The target is a nonstructural protein: MSLELKVGQVWRAKRPAAAGSFLCPMINDRQIIWIDSFGSEIQYDSPSVAPGRKYPKVTREAFEKWAGREVKSELPPGGEWARWNDQDRSQNK

The starting antibody Fv, numbered sequentially along each chain, is: VH: EVQLVESGPALVKPTQTLTLTCSFSGFSLSTDDLKISWIRQPPGKALEWLALIFDFDGNEYITYSSSLKTRLTISKDTSKSQVVLTMTNMDPVDTATYYCAREENDGGGNFQPFALWGRGTLVTVSS VL: QPVLTQPPSASGTPGQRVTISCSGSSSNIGGHDVSWYQQVPGTAPKLLIYGNNKRASGVPDRFSGSKSATSASLAISGLQSEDEADYYCAAADDSGGKDAVFGGGTKLTVL

Predicted structure:
């Protein structure tokens, strides 16, 4: 089943991962920043994209395999990423 | 090869402010994650974490030891590849070797806390 | 008063297996990964174990770590004279903010 993907959405993995620091971990969600005109490639920002690095591009199929649920309305105000609960980390191993 | 070197005064008088610098090489503040902590160790005693500064998604994050936070300030100087710690109102009990350490990740995205350490610098607080 | 409790000393003879415990609480080990550090006297600490049970690069496989509930353990099998050092556990702690906390350290003597 295809997901309804749009620029600006923030997606969380089926199996979420942590990013940031061990003291201040964040959920490694992906914000869609570009979809090509045919809808076949997705480019995204995420907490794991280092400053100065290019934003990753993946196929729509790969993104949909990874994507669990859309979470933009759950994020902190001001465009910050969601904080990781360390109990969630132990469950994902 | 990533290297960390601490520098600062060997002797500080009580009530003075200590300033320590962690200089690093082998990685770039503009393209690599910065994740630097300060840790101290009084002679013959246990390790004590002081502060962390890290960059994440274009933002700078800082956390301090809850017991010492009113005395600590950590900052970075990108142009000099340095992280600086200041600690106010020094007391003889603050005599310790002060280390900076870098947090890393393994290839699977797992955190490696304090993965690389500098050699440390001894700071003595005495009249 | 260290947040994580370790025995102050441990000992063994070459070839033995020795374990070093690290006891914490739900605010640290119970919810966060444990790391272990070796410190040879006069030198900086060195990362041995991270993520509860993962060895850092270059660490021999005779070092292993484990965690159960709010406690962690470092095991050293095939004990060697160069293993004589101080050993520290560490974890994140939420009780007063976002702190890193160390154990009090364990001095391992190889007899």
């Amino acid at each position: 089943m295809s997901l309804e993907l749009k620029v600006g959405q923030v997606w969380r993995a089926k199996r979420p991962a942590a990013a940031g620091s061990f003291l201040c971990p964040m959920i490694n969600d992906r914000q869609i920043i570009w979809i090509d005109s045919f809808g076949s490639e997705i480019q995204y920002d995420s907490p794991s994209v280092a400053p100065g690095r290019k934003y990753p591009k993946v196929t729509r199929e790969a993104f949909e395999k990874w994507a669990g649920r859309e979470v933009k309305s759950e994020l902190p105000p001001g465009g910050e990423w969601a904080r990781w609960n360390d109990q969630d980390r132990s469950q994902n191993k | 090869e990533v290297q960390l070197v601490e520098s600062g005064p060997a002797l500080v008088k009580p009530t003075q402010t200590l300033t320590l610098t962690c200089s690093f090489s082998g990685f770039s503040l503009s393209t690599d994650d910065l994740k630097i902590s300060w840790i101290r160790q009084p002679p013959g005693k246990a390790l004590e974490w002081l502060a962390l500064i890290f960059d994440f998604d274009g933002n700078e994050y800082i956390t301090y030891s809850s017991s010492l936070k009113t005395r600590l300030t950590i900052s970075k100087d990108t142009s000099k590849s340095q992280v600086v710690l200041t600690m106010t109102n020094m007391d003889p009990v603050d005599t310790a070797t002060y280390y900076c350490a870098r947090e890393e990740n393994d290839g699977g995205g797992n955190f490696q806390p304090f993965a690389l350490w500098g050699r440390g610098t001894l700071v003595t607080v005495s009249s | 008063q260290p947040v994580l409790t370790q025995p102050p000393s441990a000992s063994g003879t070459p070839g033995q297996r020795v374990t070093i415990s690290c006891s914490g609480s739900s605010s640290n080990i119970g919810g966060h990964d444990v790391s272990w550090y070796q410190q040879v006297p006069g030198t900086a600490p060195k990362l041995l174990i991270y993520g509860n049970n993962k060895r850092a690069s270059g660490v021999p496989d005779r070092f292993s770590g484990s965690k159960s509930a709010t406690s962690a353990s470092l095991a050293i099998s095939g004990l060697q004279s160069e293993d004589e050092a101080d050993y520290y556990c560490a974890a994140a702690d939420d009780s007063g903010g976002k702190d890193a906390v160390f154990g009090g350290g364990t001095k391992l003597t190889v007899l």

All structures are predicted, and every binding outcome is inferred from them rather than measured.

## Variant 1

Binding-wise, the variant with heavy Asp57Ile, Glu103Ile and Asn110Glu is predicted to be impaired relative to the starting design, our template. In the template, heavy Asp57 hydrogen-bonds to target Trp81, and heavy Glu103 to target Ser21 and the Phe22 backbone. Isoleucine's side chain can make none of these bonds. That may explain the loss, but the variant cannot be reliably placed on the target.

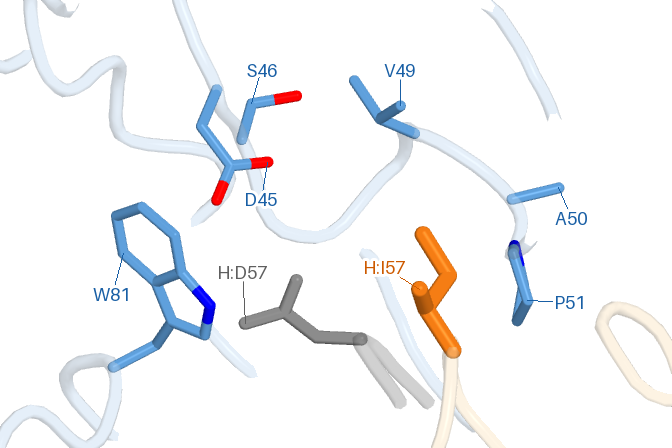
Heavy Asp57Ile is overlaid on the template's pose near target Asp45 and Trp81, with the old side chain gray, the new orange and the target blue. The close-ups each come from a single predicted structure, whose polar contacts are dashed; the text follows the consensus of the predictions, so the two can differ.

## Variant 2

The predicted affinity conferred by heavy Gly58Leu roughly equals the template's. Glycine only grazes target Pro51, whereas leucine rests against it, as heavy Asp55 now does. This extra CDR-H2 contact brings no evident gain, and the change is not kept.

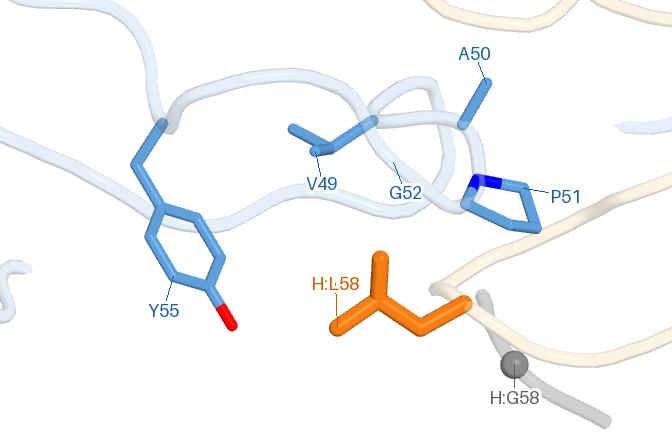
Heavy Gly58Leu appears beside target Val49, Ala50 and Pro51.

## Variant 3

Consider heavy Phe54Gly and Gly109Arg with light Gly51Leu, which together leave predicted binding about the same. Removing the heavy Phe54 ring gives up packing on target Gly20, Ser21 and Cys24, and heavy Asp57 loses target Trp81. Heavy Tyr61 picks up target Cys24, perhaps compensating, while the arginine and leucine engage little or nothing. The template stays.

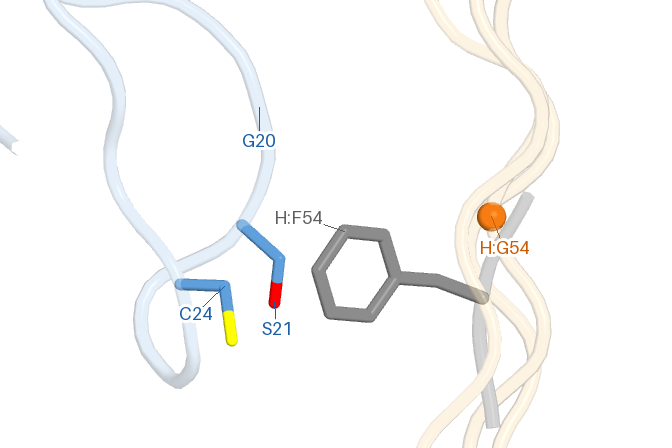
Heavy Phe54Gly appears with target Gly20, Ser21 and Cys24.

## Variant 4

With heavy Phe56Asn, Glu103Pro and Gly109Leu, modelled binding is impaired, and no dependable pose emerges. In the template, heavy Phe56 covers target Ala19, Gly20, Met26, Pro47 and Trp81. Asparagine may be too polar for that patch, and proline cannot reproduce glutamate's hydrogen bonds, but the effects cannot be separated.

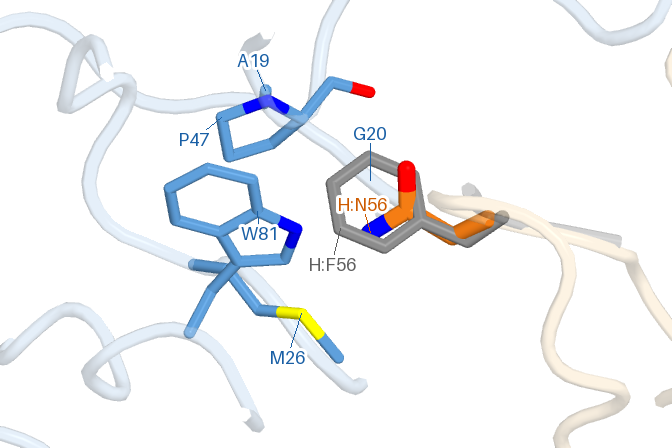
Heavy Phe56Asn is overlaid on the template's pose near target Met26, Pro47 and Trp81.

## Variant 5

The expected affinity conferred by heavy Glu103Tyr trails the template's. Although its pose is uncertain, this variant isolates the CDR-H3 glutamate. Like isoleucine and proline, tyrosine lacks the carboxylate that bonds to target Ser21 and the Phe22 backbone, suggesting that this group matters.

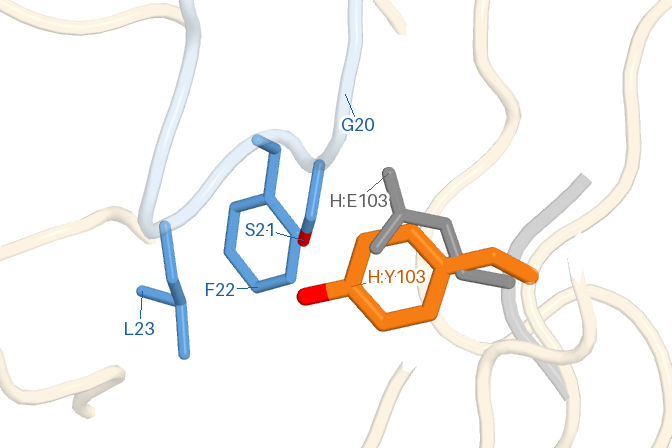
Heavy Glu103Tyr is overlaid on the template's pose near target Ser21 and Phe22.

## Variant 6

Consider heavy Phe111Tyr and Phe114Ile with light Asp33Trp, which tend to leave computed binding alone. The tyrosine adds hydrogen bonds to the target backbone at Ala19 and Met26. The tryptophan trades a salt bridge with target Arg89 for packing around Trp84 and a hydrogen bond to Asp86. However, the pose shifts, and heavy residue 114 and light Ala92 both lose target Phe22. Gains and losses plausibly cancel, and nothing is kept.

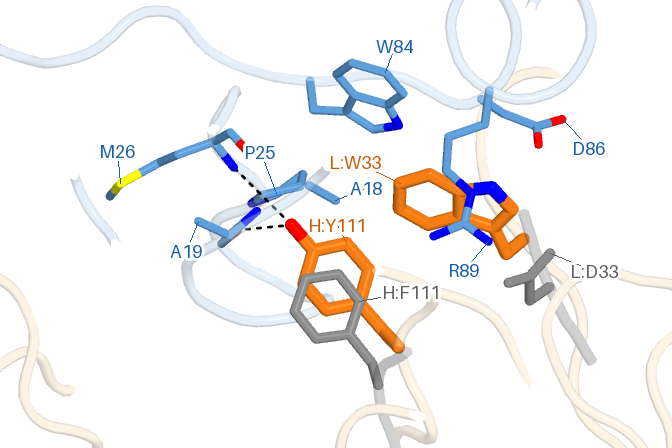
Heavy Phe111Tyr and light Asp33Trp appear with target Ala19, Met26, Trp84 and Asp86.

## Variant 7

Predicted binding is essentially unchanged by heavy Thr31Glu and Phe54Met with light His32Arg. Of the ring's partners, methionine retains only target Ser21. New hydrogen bonds may offset this: one joins the heavy Glu31 backbone to target Arg53, and another joins light Arg32 to the target Phe22 backbone. The template stands.

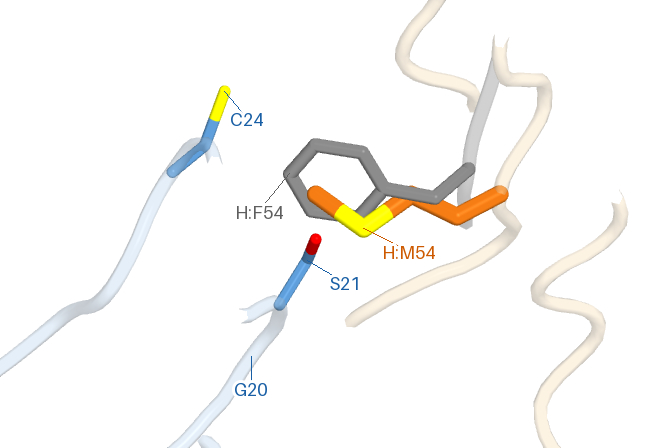
Heavy Phe54Met appears with target Gly20, Ser21 and Cys24.

## Variant 8

The modelled affinity conferred by heavy Phe56Trp, Phe111Gln and Pro113Ile falls short of the template's. Heavy Phe111 normally lies along the target loop from Ala18 to Phe22, and heavy Pro113 also meets target Phe22. Disturbing this packing could hurt, as could tryptophan's bulk, but without a trustworthy pose both are conjecture.

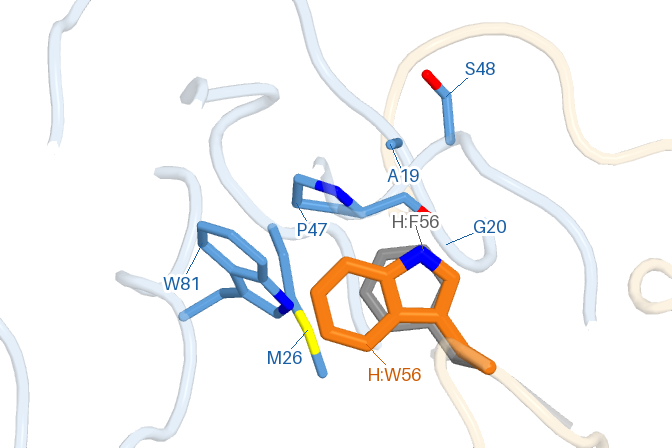
Heavy Phe56Trp is overlaid on the template's pose near target Met26, Pro47 and Trp81.

## Variant 9

Consider heavy Phe56Ile, which greatly improves predicted binding and becomes the template. Isoleucine keeps the nonpolar packing on target Met26 and Pro47 but gives up Ala19, Gly20 and Trp81. Heavy Asp57 also stops packing against target Trp81. These losses do not explain the gain, though a smaller, branched side chain may let CDR-H2 fit more comfortably.

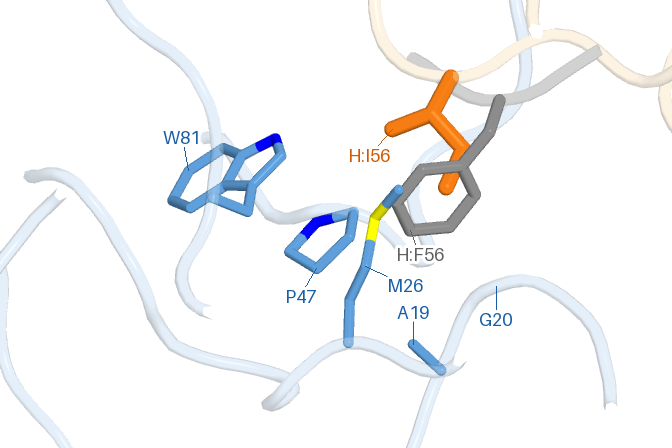
Heavy Phe56Ile appears with target Met26, Pro47 and Trp81.

## Variant 10

Binding-wise, the heavy Lys35Gln variant is predicted to be impaired relative to the new template. This CDR-H1 lysine hydrogen-bonds to the target Gly20 backbone, which the shorter, neutral glutamine scarcely reaches. New contacts from heavy Ile56 and Asp57 apparently fail to replace that bond.

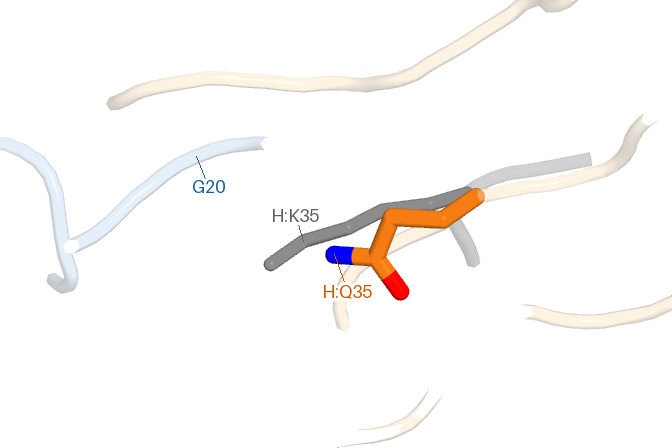
Heavy Lys35Gln appears beside target Gly20.

## Variant 11

The computed affinity conferred by heavy Asp33Tyr and Phe111Ser with light Asp99Ser trails far behind the template's. Both aspartates only brush the target, whereas heavy Phe111 makes broad contact with its loop. Losing the ring is therefore the likeliest cause, although the change is not isolated and the variant's placement is unresolved.

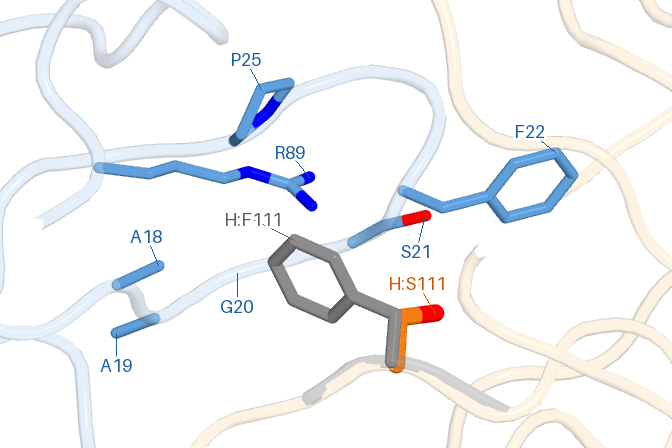
Heavy Phe111Ser is overlaid on the template's pose near target Ala18 to Phe22 and Pro25.

## Variant 12

Consider heavy Ile56Val and Asp57Tyr with light Ala92Leu, which sharply worsen predicted binding. No convincing pose results, so we reason from the template. Valine may reach target Met26 and Pro47 less well, tyrosine may disrupt the bond to target Trp81, and leucine may crowd target Phe22.

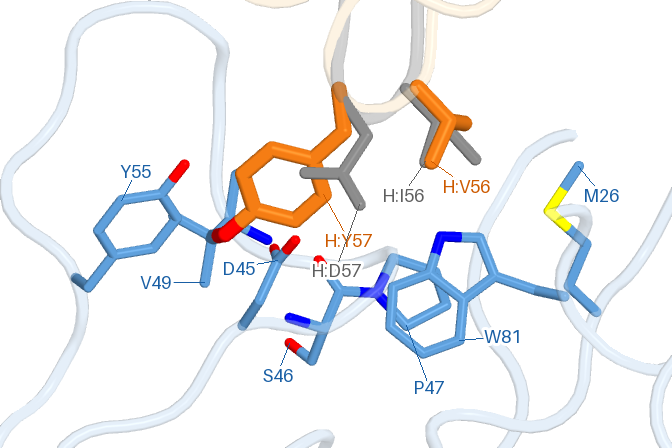
Heavy Asp57Tyr and Ile56Val appear with target Met26, Asp45, Pro47 and Trp81.

## Variant 13

With heavy Phe54Leu, modelled binding is severely impaired. Leucine holds target Ser21 but loses Gly20 and Cys24. Why, then, are glycine and methionine tolerated in variants 3 and 7? Their companion changes may compensate, or this ring may matter more once heavy Phe56 no longer covers target Gly20.

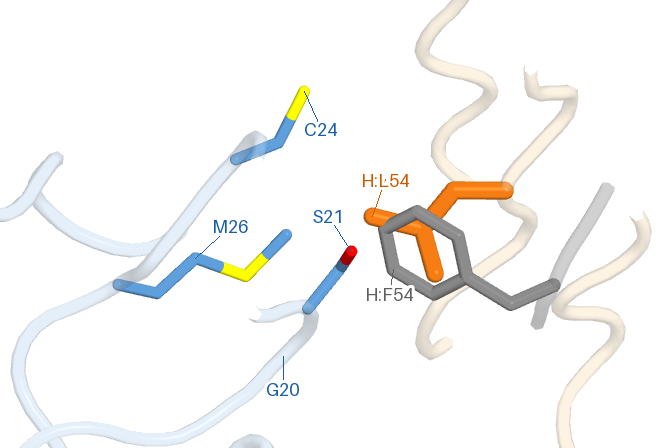
Heavy Phe54Leu appears with target Gly20, Ser21, Cys24 and Met26.

## Variant 14

The expected affinity conferred by heavy Ser30Trp, Phe54His and Asp57Val is below the template's. Valine removes a negative charge near target Asp45 and gains packing around Val49 and Pro51, but forfeits the Trp81 hydrogen bond. Histidine loses target Cys24, heavy Glu103 loses its bond to target Ser21, and the new tryptophan hardly engages. The losses seem to dominate.

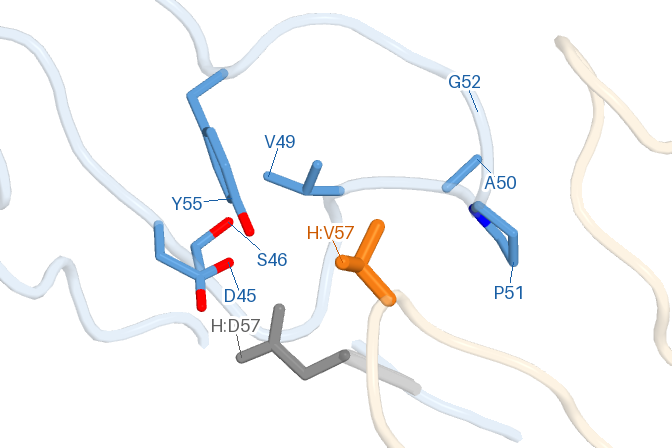
Heavy Asp57Val appears with target Asp45, Val49, Pro51 and Tyr55.

## Variant 15

Consider light Ala92Phe, which tends to worsen computed binding. This CDR-L3 alanine touches target Phe22, and phenylalanine reaches Leu23 as well, so the contacts alone do not explain the decline. The space may suit only a small residue, which would also fit the leucine in variant 12.

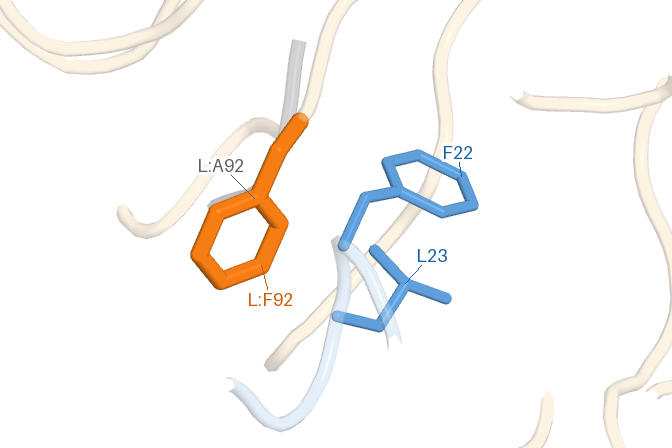
Light Ala92Phe appears beside target Phe22 and Leu23.

## Variant 16

Binding-wise, the variant with heavy Gly109Lys and Phe111Tyr plus light Lys98Arg is predicted to be improved, and all three changes are kept. Where glycine only skims target Ala18, heavy Lys109 lies against target Trp84 and Arg89 and hydrogen-bonds to the Arg89 and Ser90 backbone. Heavy Tyr111 preserves most of the ring's packing and again bonds to the target backbone at Ala19 and Met26. Light Arg98 turns a glancing contact with target Leu23 into packing and a bond to its backbone. Each change may contribute, but none is tested alone.

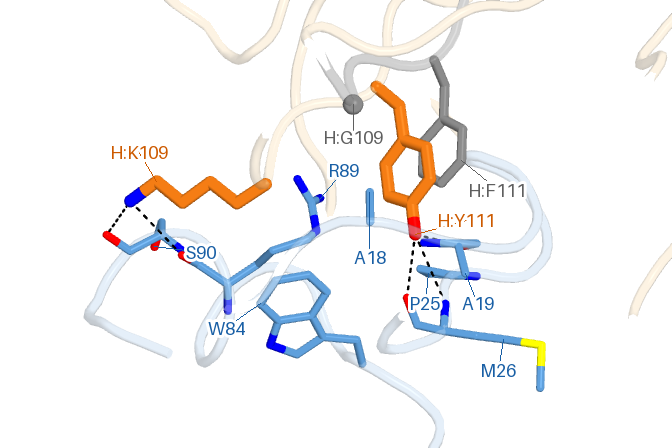
Heavy Phe111Tyr and Gly109Lys appear with target Ala19, Met26, Trp84, Arg89 and Ser90.

## What the target wants

The best design carries heavy Phe56Ile, Gly109Lys and Phe111Tyr with light Lys98Arg. It is predicted to bind far better than the start, with moderate confidence in its interface: VH: EVQLVESGPALVKPTQTLTLTCSFSGFSLSTDDLKISWIRQPPGKALEWLALIFDIDGNEYITYSSSLKTRLTISKDTSKSQVVLTMTNMDPVDTATYYCAREENDGGKNYQPFALWGRGTLVTVSS VL: QPVLTQPPSASGTPGQRVTISCSGSSSNIGGHDVSWYQQVPGTAPKLLIYGNNKRASGVPDRFSGSKSATSASLAISGLQSEDEADYYCAAADDSGGRDAVFGGGTKLTVL

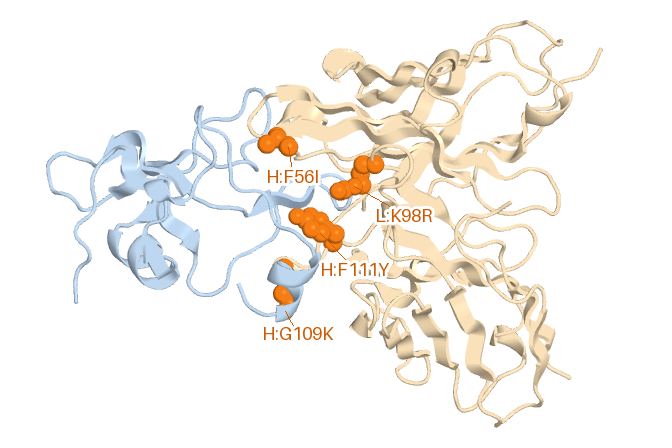
The whole final complex shows the target in pale blue, the binder in pale orange and the changed side chains as orange spheres.

The predictions favor a close grip on the target stretch from Ala18 to Met26. Aromatic rings at heavy 54 and 111 lie along it, while heavy Glu103 supplies a hydrogen-bonding carboxylate and heavy Lys35 reaches target Gly20. Heavy Trp49, Leu52, Pro113 and Phe114, with light Ala100, give target Phe22 and Leu23 nonpolar surroundings.

The clearest single preference is isoleucine over phenylalanine at heavy 56, against target Met26 and Pro47. Hydrogen-bond donors that reach the target backbone from heavy 109, heavy 111 and light 98 are favored as a set.

The predictions argue against replacing heavy Glu103 or Lys35, putting leucine at heavy 54 alongside Ile56, enlarging light Ala92 and, less certainly, removing the ring at heavy 111. Across these variants, fit appears to matter more than added contact.